How can a small helical protein cover exposed hydrophobic side chains while also satisfying the charged groups beside them? This site on endoribonuclease YbeY from Erysipelotrichia poses that problem, with glutamate-bearing strands next to aromatic rings, a partly nonpolar helix and loops of mixed character.

Target sequence: MEITFTNTGPSGLNDYETIYHDLAVSAMALLKITAEYIIEVNLVSDEEIQAINKAYRGKDAPTDVISFAFLDSIETEVAIKGDVPRLLGEIMISYETAERQATKYGHSMQREMKFLFAHGILHLLGYNHETIDQEKVMFALQDQILDQEKK

Starting minibinder, 71 residues: SAVLKMMIRTARRMIEALQENLYATQKNVLKYLKFVQKFAKEEKLSEEEKKEVREIKKEAKKAIKEDKKKQ

A model of the two together, with the target as the first chain:
């Protein structure tokens, strides 16, 4: 498991590189995924993620997390052989939206930043929340990933 | 723009993977390139940044053309 980490915000946020690597390892272990992946994670401002959101989803507004999955299908993934790490996708997280959401929901900034990253990983792996049942599965997995990290 | 630099880095990684017959496909290289082009169109880019977008587009087209010849 490899993480490519970029932070356009305060240098204190650089601590999330190690936190996110450990969280990604835990998520893959929980899901019993043995394939080697690269995840690109970028911490950006509200202004930056607003521009990304407009380009990606046509919405000219900030959001908390955007994920861009690079793998097309299970058939394409099976056709790729060897131990070469694969780019799973790219996750953009607004550290400014995360801060507001942490305050709103009454938990730590770190808890919120970990939650958004876990959410992004599950999206890259093809989970969604279009139905109530899918939402329950996704939330349960996110909670399990965060609980395994125990601080 | 820091975001554009991240997008160009990612696009180049995908182009290289396509050239090396790894995980990238012509479809996902083009999909990501379209995303970069939409972002560039909405932003006020410097002339150097505009040049970078043109160059990555040329690199992608060349890589796809070469990938088709392997068929």
């Amino acid at each position: 498991m490899e993480i490519t980490f970029t932070n356009t915000g305060p240098s204190g946020l650089n601590d999330y590189e190690t936190i996110y690597h450990d969280l990604a390892v835990s998520a893959m272990a929980l899901l019993k995924i043995t394939a080697e992946y690269i995840i690109e994670v970028n911490l950006v401002s509200d202004e930056e993620i607003q521009a990304i959101n407009k380009a990606y989803r046509g919405k000219d507004a900030p959001t908390d997390v955007i994920s861009f999955a690079f793998l097309d299908s299970i058939e394409t993934e099976v056709a790729i052989k060897g131990d070469v790490p694969r780019l799973l996708g790219e996750i953009m997280i607004s550290y400014e939206t995360a801060e507001r959401q942490a305050t709103k929901y009454g938990h730590s900034m770190q808890r919120e930043m970990k939650f958004l990253f876990a959410h992004g990983i599950l999206h890259l792996l093809g989970y969604n929340h279009e139905t109530i049942d899918q939402e329950k599965v996704m939330f349960a997995l996110q909670d399990q990933i965060l609980d395994q990290e125990k601080k | 723009s820091a975001v554009l630099k991240m997008m160009i880095r990612t696009a180049r990684r995908m182009i290289e993977a396509l050239q090396e017959n790894l995980y990238a496909t012509q479809k996902n290289v083009l999909k990501y390139l379209k995303f970069v082009q939409k972002f560039a169109k909405e932003e006020k880019l410097s002339e150097e940044e505009k040049k970078e977008v043109r160059e990555i587009k040329k690199e992608a087209k060349k890589a796809i053309k070469e990938d088709k010849k392997k068929q």

All structures and changes in binding described here are computed, not measured. Each variant is built on and compared with the running best, initially the starting design, and mutations always refer to the binder.

Q: What does p.Lys27Met/p.Lys31Glu do in helix 2?

A: It is predicted to be severely damaging. Originally, Lys27 grazes target Asp72 and Lys31 lies against target Phe68. The variant cannot be placed reliably, so its contacts are unknown. Removing positive charges and adding a carboxylate plausibly suits this acidic neighbourhood poorly.

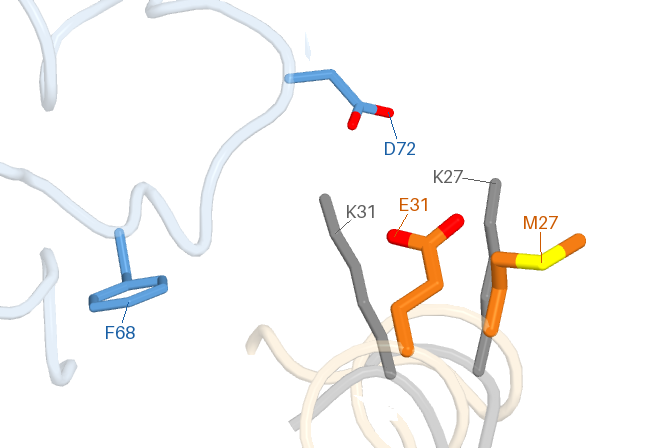
Mutations p.Lys27Met/p.Lys31Glu near target Phe68 and Asp72, with old side chains gray, new ones orange and target residues blue. These views use one predicted model apiece and draw its polar contacts as dashes; the description keeps to bonds found in a majority of the models.

Q: How does p.Thr10Glu/p.Phe39Tyr, with a mutation in each helix, fare?

A: It is predicted to bind far worse, with no dependable pose. Thr10 hydrogen-bonds to target Glu40 and touches target Phe70, so glutamate could bring like charges together. Phe39 rests on target Ala51, Ile52 and Ala55, where an added hydroxyl might lack a partner. Either could be responsible.

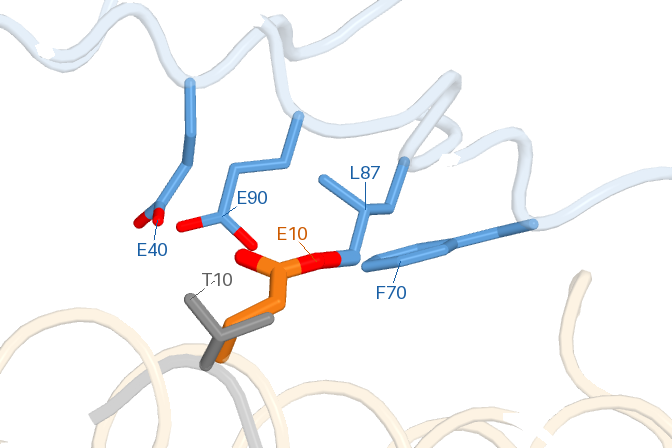
Mutation p.Thr10Glu with target Glu40, Phe70, Leu87 and Glu90.

Q: What follows from p.Arg13Val/p.Met14Ile/p.Tyr23Glu, in helix 1 and the connecting loop?

A: The modelled interface deteriorates. Val13 reaches target Leu87 but forfeits arginine's hydrogen bond to target Thr4 and salt bridge to target Glu40. Ile14 preserves contact with target Phe70. Glu23 pairs with target Arg86, yet loses target Leu87 and approaches the like-charged target Glu75. Binder Asn28 also loses its bond to target Asp72. The polar losses seem to outweigh the gains.

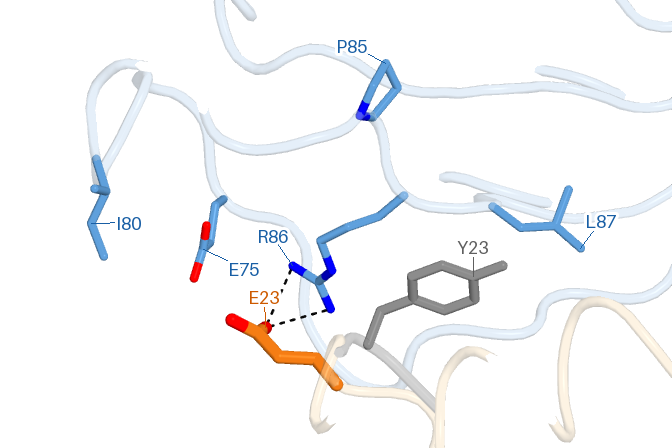
Mutation p.Tyr23Glu with target Glu75, Arg86 and Leu87.

Q: What happens with p.Arg13Tyr/p.Met14Pro/p.Phe35Val, spanning both helices?

A: This is a much poorer predicted binder, and its placement is uncertain. Tyrosine cannot reproduce Arg13's salt bridge, and proline may distort the helix where Met14 meets target Phe70. Valine is probably too short to cover target Ile52, Ala55, Tyr56 and Phe68 as Phe35 does.

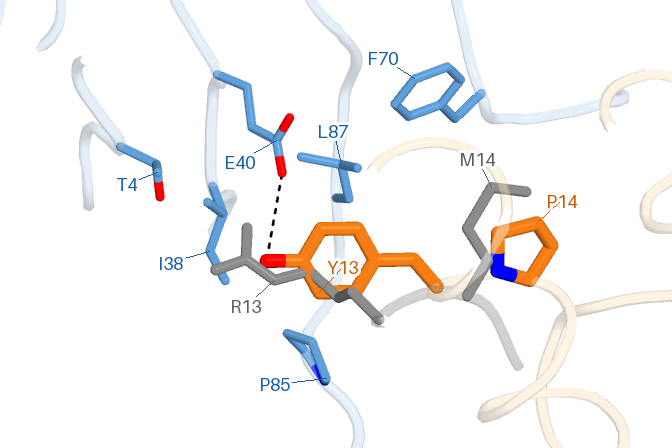
Mutations p.Arg13Tyr/p.Met14Pro with target Thr4, Glu40 and Phe70.

Q: How does p.Leu22Ile/p.Phe39Leu, in the loop and helix 2, compare?

A: It is predicted to be highly damaging. Leu22 originally touches target Val84, and Phe39 covers the target helix. Both replacements remain hydrophobic, suggesting that shape matters, but without a trustworthy pose the cause stays unresolved.

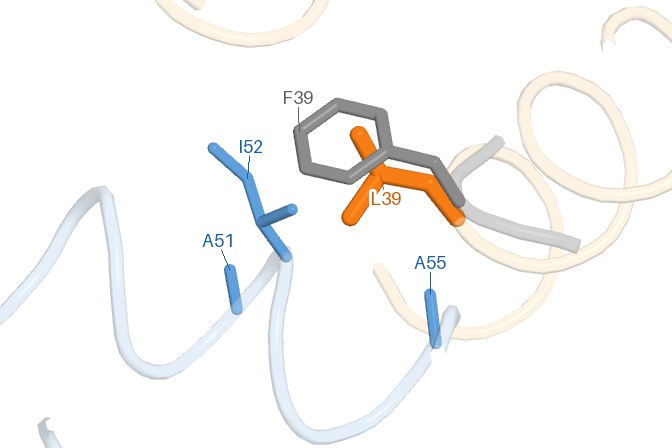
Mutation p.Phe39Leu with target Ala51, Ile52 and Ala55.

Q: What is the effect of p.Leu22Met/p.Asn28Tyr/p.Lys31Tyr in the same segments?

A: The variant is predicted to bind much worse and finds no convincing position. Asn28's compact amide bonds to target Asp72 and the backbone of target Phe70, an arrangement tyrosine is unlikely to match. The changes beside target Val84 and Phe68 may also contribute.

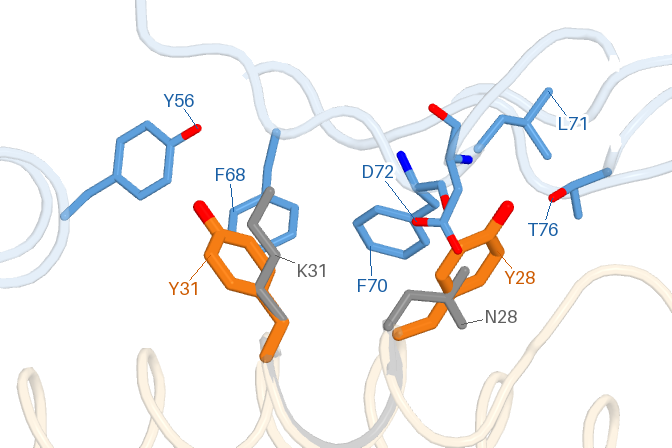
Mutations p.Asn28Tyr/p.Lys31Tyr overlaid on the running best's pose, near target Phe68, Phe70 and Asp72.

Q: What about p.Tyr23Ala/p.Asn28Lys?

A: It is a poorer predicted binder. Ala23 gives up most of tyrosine's contact with target Arg86 and Leu87. Lys28 lies along target Phe70 and bonds to the backbone of target Ala69, replacing asparagine's hydrogen bonds. These contacts, and some rearranged packing along binder helix 1, apparently fail to compensate.

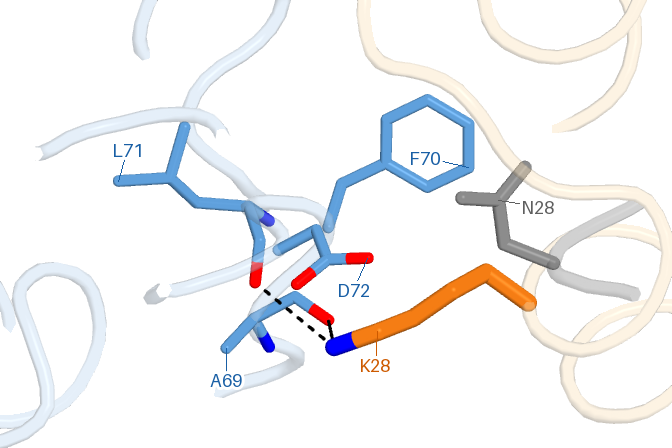
Mutation p.Asn28Lys with target Ala69, Phe70 and Asp72.

Q: How does p.Leu22Ile/p.Lys31Phe/p.Lys38Arg, again in the loop and helix 2, perform?

A: It is predicted to bind worse. The original residues meet target Val84, Phe68 and Ala55, respectively. Phenylalanine could in principle pair with the target ring, but the variant's geometry is too uncertain to show this or explain the decline.

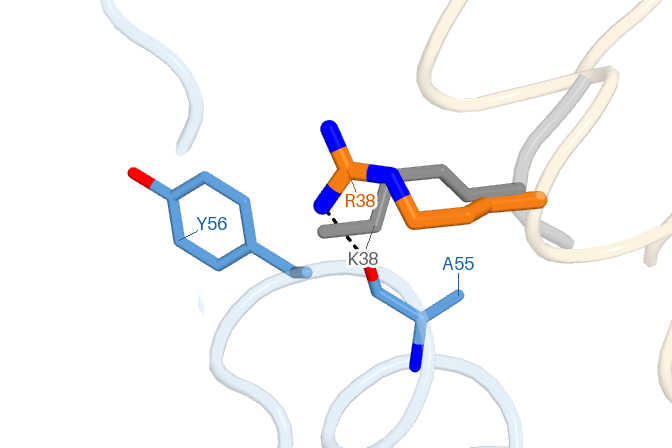
Mutation p.Lys38Arg with target Ala55 and Tyr56.

Q: What does p.Lys27Asn/p.Tyr32His/p.Phe35Tyr do along helix 2?

A: It is predicted to be very damaging, leaving no reliable complex. Lys27 has little contact to lose, but Tyr32 sits against target Phe68 and Phe70 while hydrogen-bonding to target Glu90. Histidine may be too short to do both, and Tyr35 may push a hydroxyl into a largely nonpolar patch.

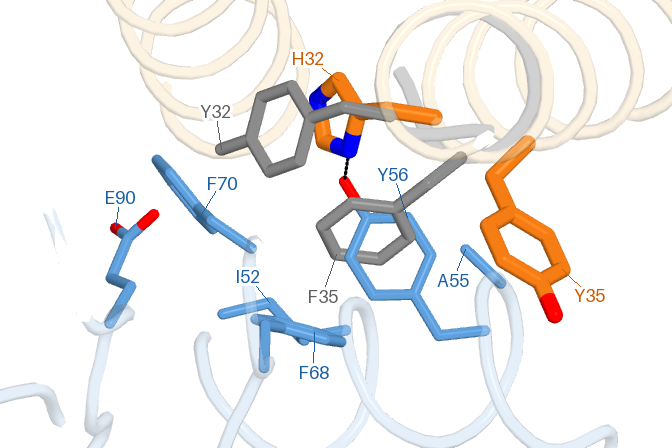
Mutations p.Tyr32His/p.Phe35Tyr with target Tyr56, Phe68, Phe70 and Glu90.

Q: What results from p.Thr10Asn/p.Tyr23Phe/p.Phe35Met, across both helices and the loop?

A: The modelled interface deteriorates. Position 10 switches its hydrogen bond from target Glu40 to target Glu90, Phe23 keeps no stable contact, and Met35 loses target Ile52. Packing shifts elsewhere too, with binder Phe39 leaving target Ala55. Weaker coverage of the target helix is one possible explanation.

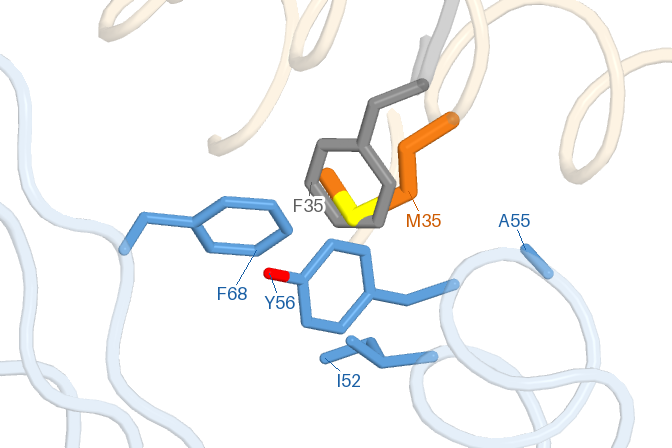
Mutation p.Phe35Met with target Ile52, Ala55, Tyr56 and Phe68.

Q: Where does p.Tyr23His/p.Lys27Arg/p.Glu42Leu, in the loop and helix 2, lead?

A: It is predicted to be tolerated, with essentially no change, so the starting design remains the running best. Arg27 gains a salt bridge to target Asp72, while Leu42 gives up the one to target Lys54, lying against that residue and target Ala55. His23 loses tyrosine's packing and only brushes target Ile80. Gains and losses may cancel.

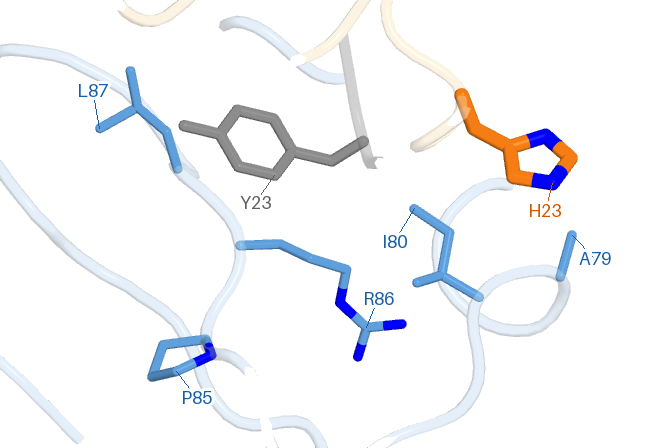
Mutation p.Tyr23His with target Ile80, Arg86 and Leu87.

Q: How does p.Ala17His/p.Ala24Ile, in helix 1 and the loop, fare?

A: It is predicted to bind far better and becomes the running best. Neither alanine holds a lasting contact, whereas His17 rests on target Leu87 and Ile24 lightly touches target Phe70 and Leu87. The larger side chains plausibly fill space over this hydrophobic patch, although their contributions cannot be separated. The gain comes despite binder Tyr23 leaving target Leu87 and binder Glu42 losing its salt bridge.

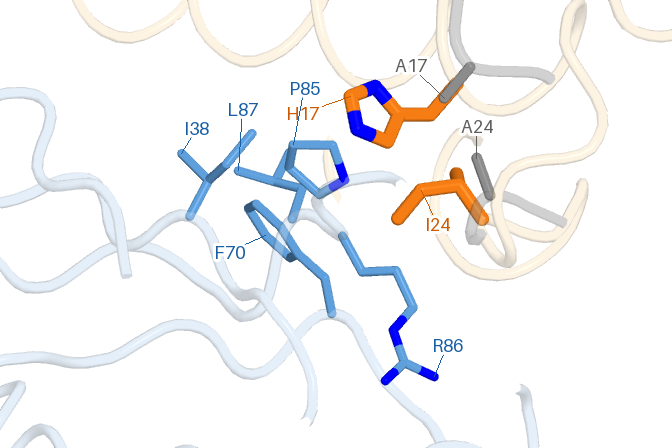
Mutations p.Ala17His/p.Ala24Ile with target Phe70, Arg86 and Leu87.

Q: On this background, what does p.Leu22Tyr/p.Phe39Met do?

A: It gives a far poorer predicted binder and is not retained. Tyr22 still meets target Val84, Met39 adds target Ile52 to phenylalanine's contacts with target Ala51 and Ala55, and salt bridges appear elsewhere. The contacts do not explain the decline.

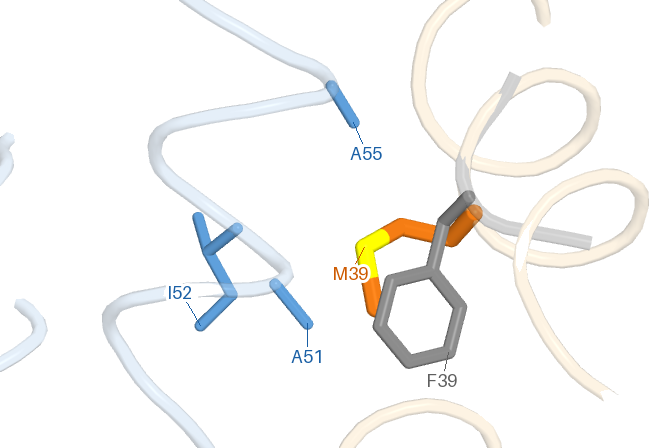
Mutation p.Phe39Met with target Ala51, Ile52 and Ala55.

Q: What is the effect of p.Tyr23Arg/p.Lys38Thr?

A: It is predicted to be advantageous, and both mutations carry forward. Tyr23 lies against target Glu77 and Arg86; Arg23 keeps the latter contact and forms a salt bridge with target Glu75. Thr38 touches target Ala55 as lysine does, and binder Glu42 regains its bridge to target Lys54. Better charge pairing may account for the gain.

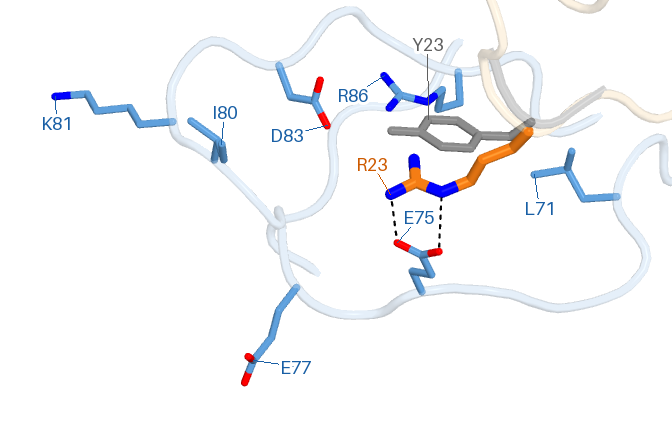
Mutation p.Tyr23Arg with target Glu75, Glu77 and Arg86.

Q: What happens with p.Met6Ile/p.Leu22Asn/p.Arg23Gly, in helix 1 and the loop?

A: The modelled interface improves, making this the running best. Ile6 retains methionine's contacts with target Thr6 and Asn42. Asn22 trades packing against target Val84 and Arg86 for a hydrogen bond to the backbone of target Pro85, and Gly23 surrenders the salt bridge. Binder Ala2, Thr10 and Ile24 settle against target Thr8, Glu90 and Phe70, respectively, while binder Lys31 leaves target Phe68. Glycine's flexibility may help the loop fit, but no variant isolates it.

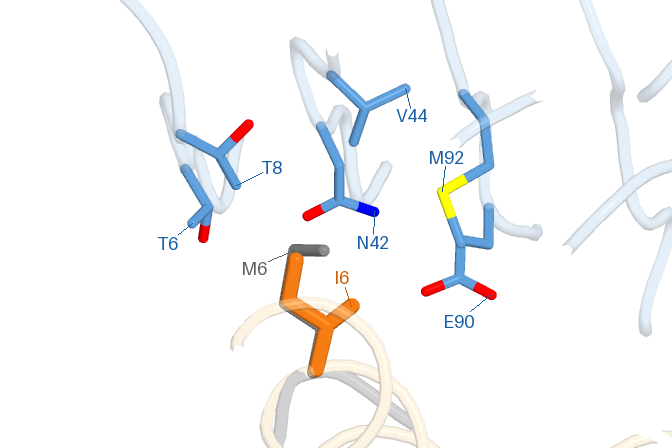
Mutation p.Met6Ile with target Thr6, Thr8 and Asn42.

Q: How does p.Asn22Gly/p.Phe35Leu compare?

A: It is predicted to be tolerated but brings no advantage, so the running best stands. Gly22 loses the hydrogen bond to target Pro85. Leu35 keeps target Ala55, Tyr56 and Phe68 but releases target Ile52, which binder Met7 now touches, perhaps in compensation.

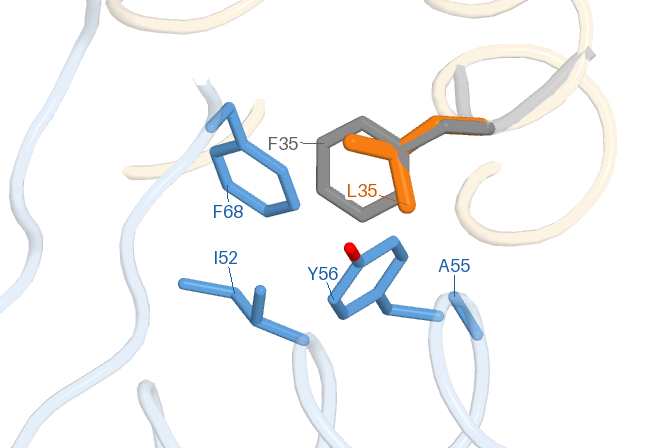
Mutation p.Phe35Leu with target Ile52, Ala55, Tyr56 and Phe68.

The overall best is p.Met6Ile/p.Ala17His/p.Leu22Asn/p.Tyr23Gly/p.Ala24Ile/p.Lys38Thr. It has a confidently modelled interface and is predicted to bind far better than the starting design.

Final sequence: SAVLKIMIRTARRMIEHLQENNGITQKNVLKYLKFVQTFAKEEKLSEEEKKEVREIKKEAKKAIKEDKKKQ

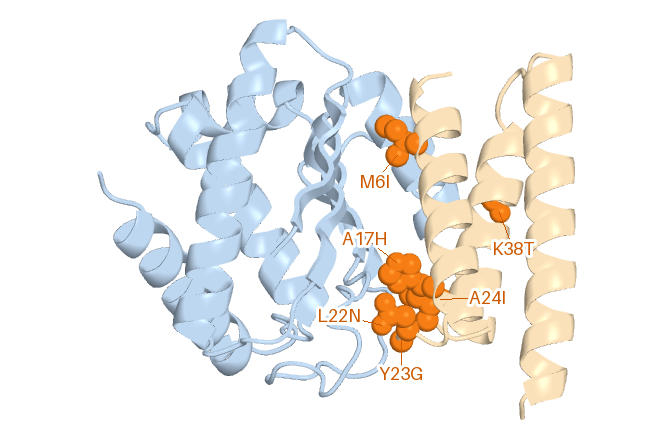
The final complex, with the target pale blue, the binder pale orange and side chains that differ from the start as orange spheres.

The predictions favor a binder that matches polar groups to the target's strands and covers the hydrophobic patches around them. On helix 1, Arg9 hydrogen-bonds to target Thr6 and Asn42, the small hydroxyl-bearing Thr10 engages target Glu40 and Glu90, and Arg13 supplies positive charge for target Glu2 and Glu40. Binder Met14, His17 and Ile24 provide bulk over target Phe70 and Leu87, and the largest predicted gain comes from enlarging positions 17 and 24 together.

On helix 2, they favor a compact amide at 28 for target Asp72, tyrosine at 32 for target Phe70 and Glu90, and large hydrophobic side chains against the target helix: phenylalanine or perhaps leucine at 35, and phenylalanine at 39. Binder positions 22, 23, 38 and 42 accept different chemistries in some combinations.

Because every variant combines mutations, the cautions are inferences. The predictions discourage placing carboxylates near the target's acidic residues, putting proline within helix 1, removing the polar partners at 10, 13, 28 and 32, and assuming that any hydrophobic residue can stand in for Phe39.